User: The binder covers a surface of the target where strands and a loop mix hydrophobic and charged side chains. The target is a DNA topoisomerase type IA zinc finger domain-containing protein from Bacillaceae, and the binder is an 80-residue helical minibinder.

Target: MSDIICPECKTEYYLHHFKLPFKEPGETLRCKCGKELYSYDKGTDDYRLEEVGEYKKRMAALEEERSKYPTCDCGLKMVPRTGPYGNFFGCSKYPKGCKKIVKR

Starting binder: HPYYYLFERLIEILRRFVERYGYEELEEEVEELAREVRRARSRRAMRRLFRRVIRRIAYEFEEEHLEELQREFVRAFEAV

The two are predicted to dock like this:
């Protein structure tokens, strides 16, 4: 599902939003073909366009990488972390989850 | 100055999230941001630098982590 479809070239985009803790100038966001797709005024909102195809490729790569991580005793995928004694995997919900560590 | 303090707090929040959620590829980028913010000579330069980094780093977070990050940033801004 997309947020915006370019009326000229039909390329589909997601419109990402992030709230800033300060005001910044607004922007005009454009399709690769040059068509203006979204515009916003000065304020605390930041928007970015991403092609739906690029988003899906990026998410698939992330999921493939995460699929290789071990599973902790909670049943959750562990995440890579760096500590004072080197690299390890830890529970994705640490410290609220379990404290299992897998050296990597 | 309160503005510099705000930016140090925002960077610390980024550090925590990168470490907590395992975005280790972004650790050096966050430290480079910290160094660049300390060298910035104006508030405008600091804001633009931070916005650039948000666009580079925060949009790489998973949606749940990004939502949490945004809430922490808003809370830090309100404390100033």
């Amino acid at each position: 599902m997309s947020d915006i479809i370019c009326p000229e070239c039909k390329t589909e985009y997601y419109l990402h939003h992030f709230k800033l803790p300060f005001k910044e100038p607004g922007e005009t966001l454009r399709c690769k073909c040059g068509k203006e797709l979204y515009s916003y005024d000065k304020g605390t909102d930041d928007y970015r366009l991403e092609e739906v195809g690029e988003y899906k490729k990026r998410m698939a790569a992330l999921e493939e990488e995460r699929s290789k991580y071990p599973t902790c005793d909670c049943g959750l995928k562990m995440v890579p972390r760096t500590g004072p004694y080197g690299n390890f995997f830890g529970c994705s919900k640490y410290p609220k989850g379990c404290k299992k560590i897998v050296k990597r | 100055h309160p503005y510099y303090y705000l930016f140090e707090r925002l960077i610390e929040i980024l550090r925590r999230f990168v470490e907590r959620y395992g975005y280790e590829e972004l650790e050096e980028e966050v430290e480079e941001l910290a160094r660049e913010v300390r060298r910035a000579r104006s508030r405008r330069a600091m804001r633009r630098l931070f916005r650039r980094v948000i666009r580079r780093i925060a949009y790489e977070f998973e949606e749940e982590h990004l939502e949490e990050l945004q809430r922490e940033f808003v809370r830090a801004f309100e404390a100033v």

Advisor: Binder helices 3 and 4 do most of the covering, around target Phe18, Pro21 and Phe22. All structures and binding effects here come from computation, not measurement.

User: Each mutant builds on the running best. What about p.Arg47Leu, p.Arg55Ile and p.Phe77Arg together?

Advisor: Binder Arg47 pairs with target Glu24, Arg55 pairs with target Glu27 and Asp46, and Phe77 rests on target Pro21. The mutant is predicted to destabilize the complex greatly and is dropped. No reliable pose emerges, so no single edit can be blamed.

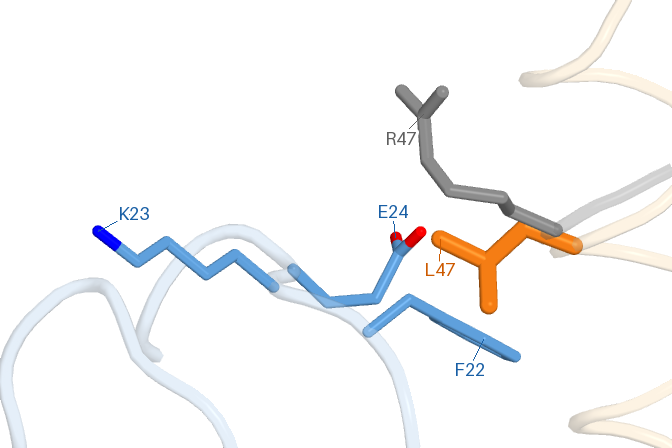
The p.Arg47Leu edit on the earlier pose, with the old side chain gray, the new one orange, and target Phe22, Lys23 and Glu24 blue. These views use one predicted model apiece and draw its polar contacts as dashes; the discussion ignores those that don't recur across predictions.

User: And p.Tyr59Asp?

Advisor: Binder Tyr59 lies against target His16, His17, Phe18 and Arg48 and hydrogen-bonds to Phe18 and Asp46. Predicted stability is about the same, so the starting design stays. Aspartate forms salt bridges with target Arg48 and Arg58, perhaps offsetting the lost ring and repulsion from target Glu50.

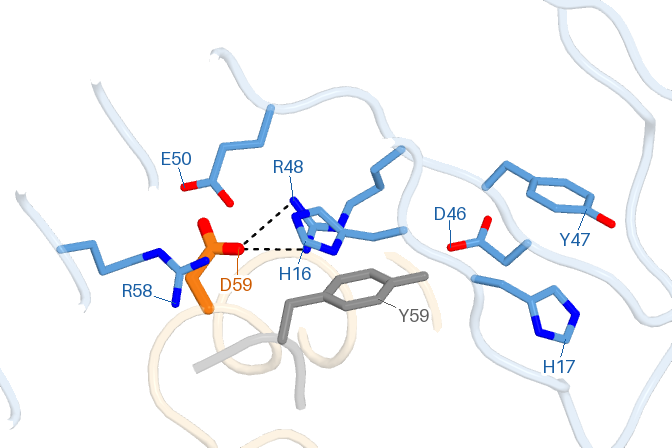
The p.Tyr59Asp edit near target His16, Asp46, Arg48, Glu50 and Arg58.

User: What does p.Ile54Met do?

Advisor: Binder Ile54, in helix 3, touches target Phe18. The edit is predicted to stabilize the complex, giving a new running best. Methionine reaches both Phe18 and Leu20 of the target as the pose shifts; its flexible chain probably fits this hydrophobic patch better.

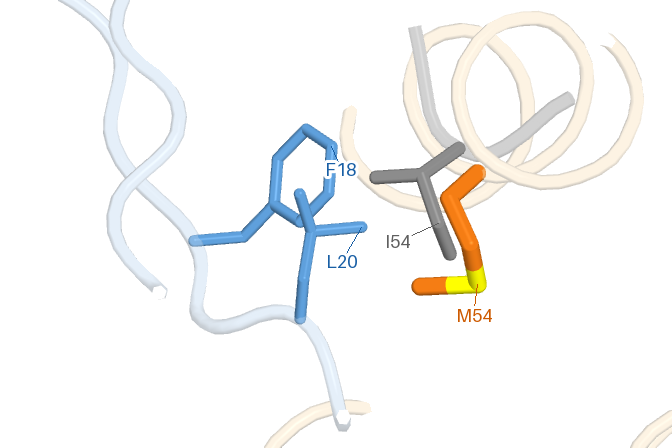
The p.Ile54Met edit beside target Phe18 and Leu20.

User: How about p.Phe50Val?

Advisor: Binder Phe50 sits against target Pro21 and Phe22. Valine is predicted to destabilize the complex severely, so phenylalanine stays. The mutant cannot be placed with confidence; a short, branched side chain likely cannot fill the ring's space.

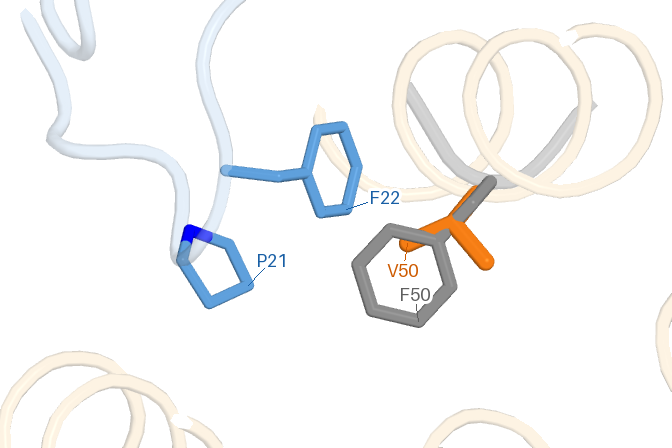
The p.Phe50Val edit beside target Pro21 and Phe22.

User: And p.Phe77Tyr?

Advisor: Binder Phe77, in helix 4, now meets target Pro21 and Phe22. Modelled stability hardly moves, and the edit is not kept. Tyrosine retains the Pro21 contact, suggesting that the hydroxyl is tolerated.

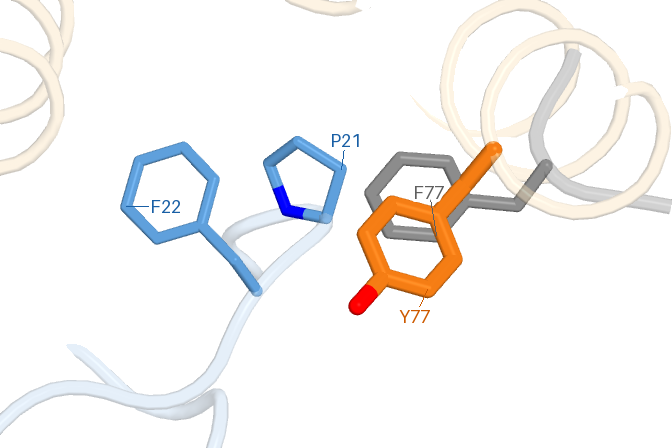
The p.Phe77Tyr edit near target Pro21 and Phe22.

User: What about p.Arg55Gln with p.Leu66Arg?

Advisor: Binder Arg55 bridges to target Glu27 and Asp46, while Leu66 only grazes target Phe18. The pair is predicted to destabilize the complex sharply and is discarded. There is no dependable pose to inspect, but lost salt bridges, a new charge near Phe18, or both could be responsible.

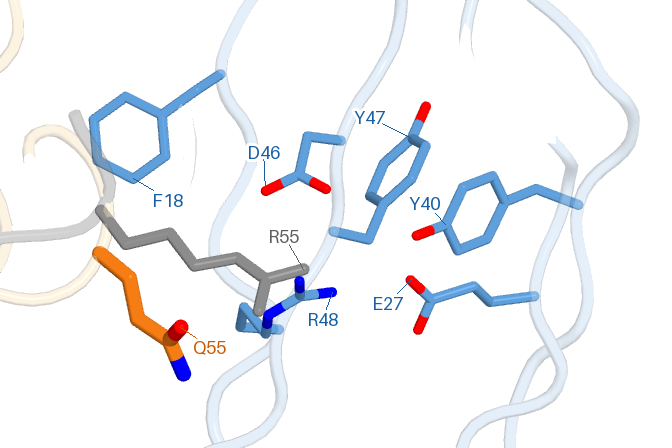
The p.Arg55Gln edit among target Phe18, Glu27, Asp46 and Arg48.

User: And p.Arg47Tyr?

Advisor: Binder Arg47 leans on target Phe22 and pairs with target Glu24. Tyrosine is predicted to destabilize the complex greatly, so arginine remains. The binder's placement becomes uncertain; a rigid, bulky ring may not fit against this loop.

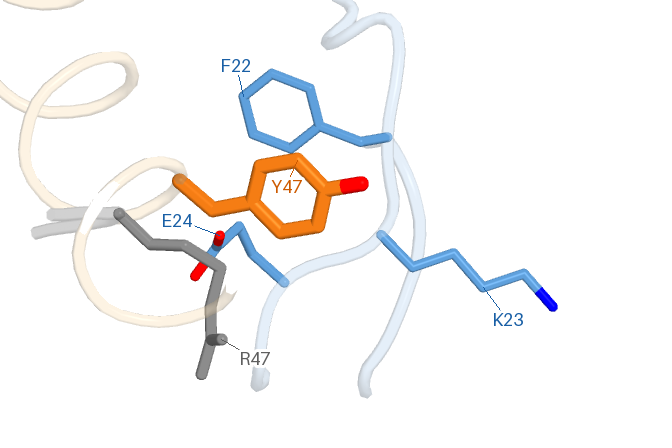
The p.Arg47Tyr edit beside target Phe22, Lys23 and Glu24.

User: What happens with p.Glu25Arg, p.Tyr59Asp and p.Gln70Glu?

Advisor: Binder Glu25 has no consistent partner, Tyr59 now touches target Glu50 and Arg58, and Gln70 touches target Lys19. This mutant is predicted to stabilize the complex and becomes the running best. Asp59 pairs with target Arg48 and Arg58, Glu70 hydrogen-bonds to the target Lys19 backbone, and Arg25 makes no lasting contact. Better charge matching may contribute, but Asp59 alone was neutral earlier, and no edit can be singled out.

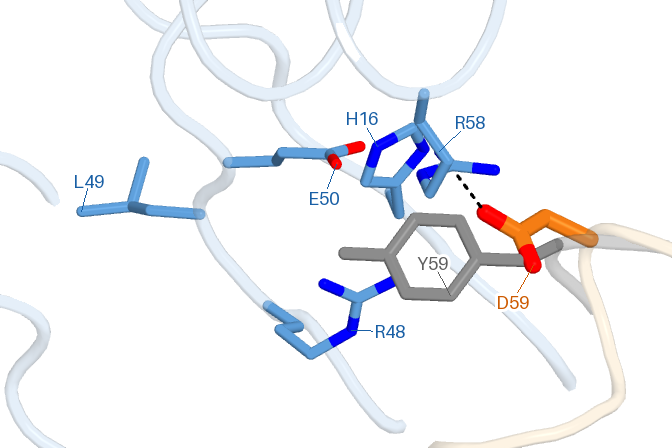
The p.Tyr59Asp edit near target Arg48, Glu50 and Arg58.

User: And p.Ala45Glu?

Advisor: Binder Ala45 has no regular contact with the target. The predicted complex is about as stable, and alanine stays. Glutamate finds no partner either, which probably explains the indifference.

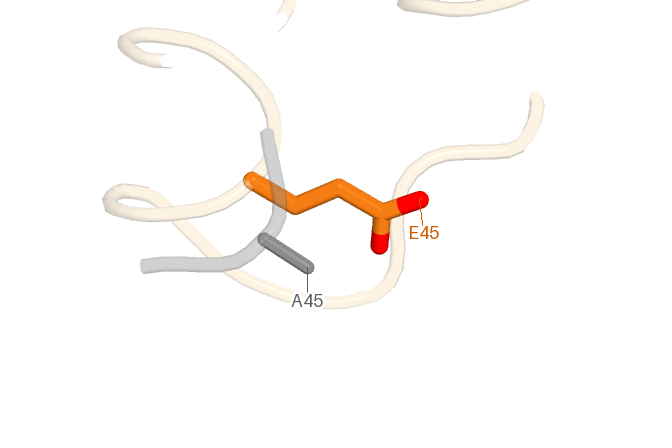
The p.Ala45Glu edit, with no target residue close enough to draw.

User: What does p.Arg47Ala do?

Advisor: Binder Arg47 still contacts target Phe22 and Glu24. The edit is predicted to leave stability essentially unchanged and is not adopted. Alanine touches Phe22 without the salt bridge. That bridge therefore seems dispensable, and tyrosine's problem was more likely its shape.

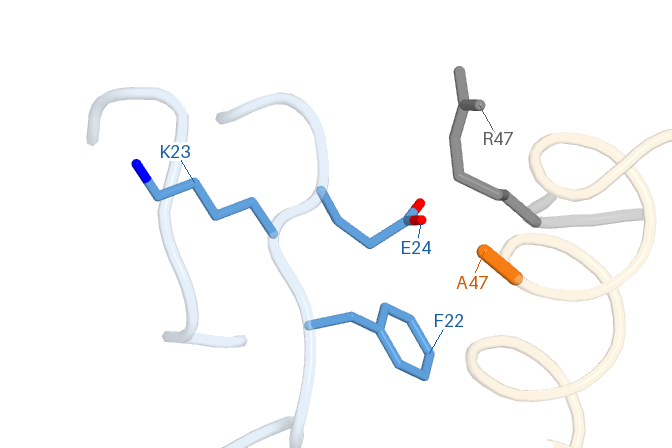
The p.Arg47Ala edit beside target Phe22, Lys23 and Glu24.

User: How about p.Phe73Asn with p.Phe77Tyr?

Advisor: Both binder rings rest on target Pro21, and Phe77 also meets target Phe22. Together the edits are predicted to stabilize the complex, and both are carried forward. The new residues keep the same partners, while binder Phe50 regains Pro21. These contacts do not clearly explain the gain, and Tyr77 alone was neutral in an earlier design.

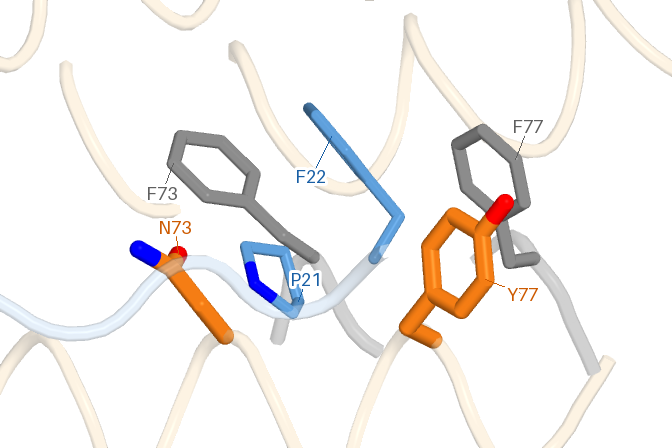
The p.Phe73Asn and p.Phe77Tyr edits near target Pro21 and Phe22.

User: And p.Arg25Lys?

Advisor: In the running best, binder Arg25 of helix 2 now pairs with target Glu65. No real change in stability is predicted, so arginine stays. Lysine preserves the salt bridge, suggesting that either positive side chain serves.

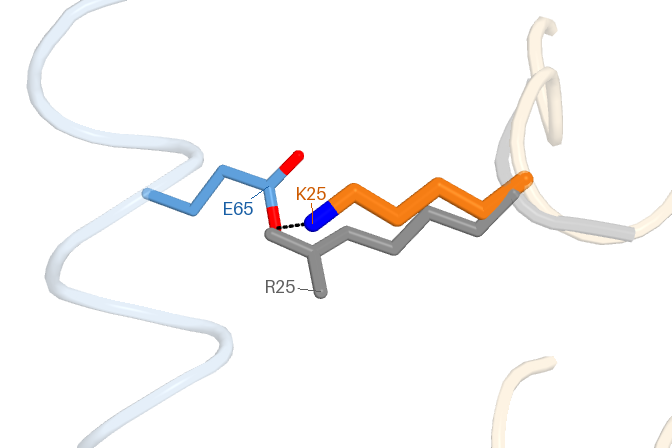
The p.Arg25Lys edit beside target Glu65.

User: What about p.Glu24Tyr, p.Arg55Tyr and p.Glu70Gln?

Advisor: Binder Glu24 touches target Pro80 and pairs with target Arg104, Arg55 bridges to target Glu27 and Asp46, and Glu70 contacts target Phe18 and Lys19. The combination is predicted to destabilize the complex heavily and is set aside. In a shifted pose, Tyr24 meets target Val79, Tyr55 hydrogen-bonds to target Asp46, and Gln70 still holds target Lys19. Binder Arg51 loses its hydrogen bonds to target Pro25 and Tyr40. The missing salt bridges are a plausible cause, though the edits cannot be separated.

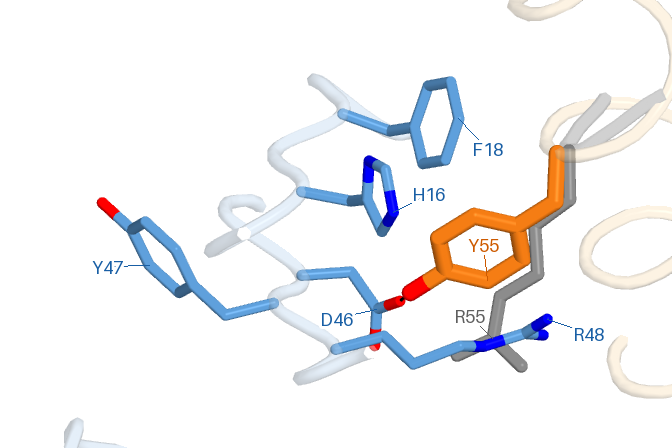
The p.Arg55Tyr edit near target Phe18, Asp46 and Arg48, with the old binder laid onto the new pose.

User: And p.Asn73Tyr?

Advisor: Binder Asn73 lies against target Pro21. Computed stability is much the same, and asparagine is retained. Tyrosine additionally touches target Leu20 and hydrogen-bonds to the target Lys19 backbone, so extra contacts need not bring a gain.

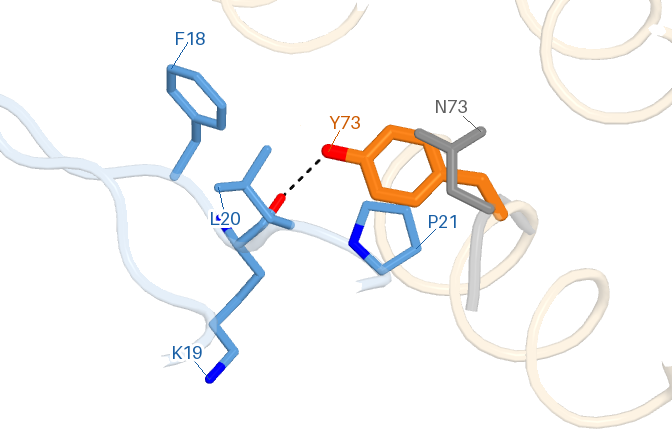
The p.Asn73Tyr edit near target Lys19, Leu20 and Pro21.

User: What does p.Ala58Gln do?

Advisor: Binder Ala58, in helix 3, touches target Phe18. Glutamine is predicted to stabilize the complex and joins the running best. It keeps that contact and hydrogen-bonds to target Arg48 and the target His17 backbone, probably because its amide reaches polar groups that a methyl cannot engage.

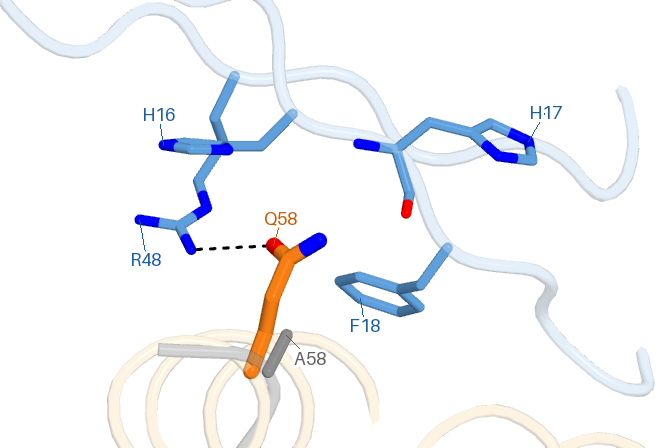
The p.Ala58Gln edit among target His16, His17, Phe18 and Arg48.

User: And p.Asp59Ala?

Advisor: Binder Asp59 pairs with target Arg48 and contacts target Arg58. Alanine is predicted to destabilize the complex, so aspartate stays. The Arg58 contacts survive, but the salt bridge goes. Unlike the original tyrosine, alanine presumably offers too little surface to compensate.

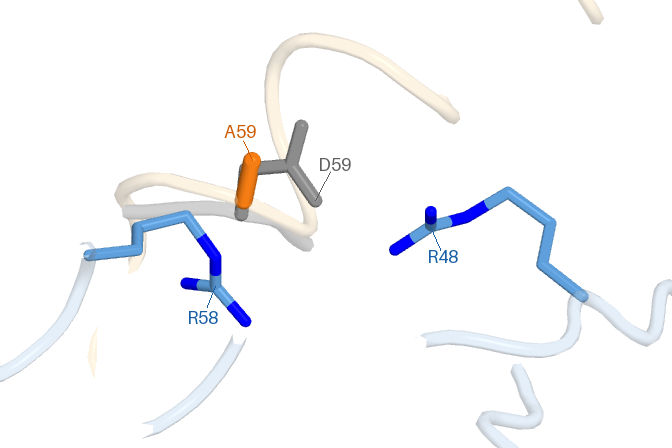
The p.Asp59Ala edit near target Arg48 and Arg58.

User: How about p.Tyr77Trp?

Advisor: Binder Tyr77 covers target Pro21 and Phe22. This edit is predicted to destabilize the complex and is left out. Tryptophan touches target Lys19, Leu20 and Pro21 but misses Phe22, as binder Phe7 now does too. The larger ring may disturb packing around the loop.

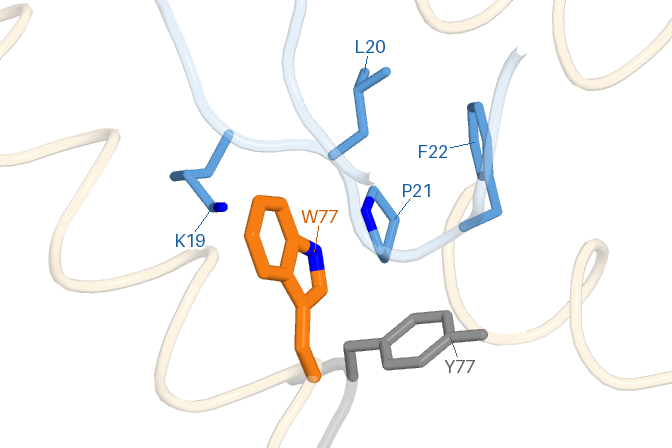
The p.Tyr77Trp edit near target Lys19, Leu20, Pro21 and Phe22.

User: Which design is best overall?

Advisor: The one carrying p.Glu25Arg, p.Ile54Met, p.Ala58Gln, p.Tyr59Asp, p.Gln70Glu, p.Phe73Asn and p.Phe77Tyr. Together these are predicted to stabilize the complex greatly relative to the start, with a confidently modelled interface.

Final binder: HPYYYLFERLIEILRRFVERYGYERLEEEVEELAREVRRARSRRAMRRLFRRVMRRIQDEFEEEHLEELERENVRAYEAV

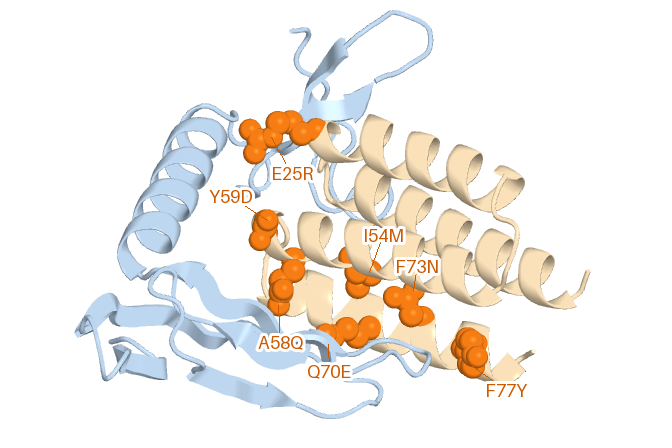
The final complex, with the target pale blue, the binder pale orange, and side chains that differ from the start as orange spheres.

User: So what does this target want from a binder?

Advisor: The predictions favor hydrophobic cover for target Phe18, Pro21 and Phe22: methionine at binder position 54, phenylalanine at 50, and tyrosine or phenylalanine at 77. Beside that patch, they favor binder Gln58 and Asp59 as polar partners for target Arg48.

They also support keeping binder Arg51 and Arg55 facing the target's acidic residues, although Arg51 was never edited and Arg55 changed only alongside other edits. Binder positions 25, 45 and 73 allow some variety, and 47 accepts alanine. The predictions disfavor shrinking position 50 to valine or 59 to alanine, and placing tyrosine at 47 or tryptophan at 77.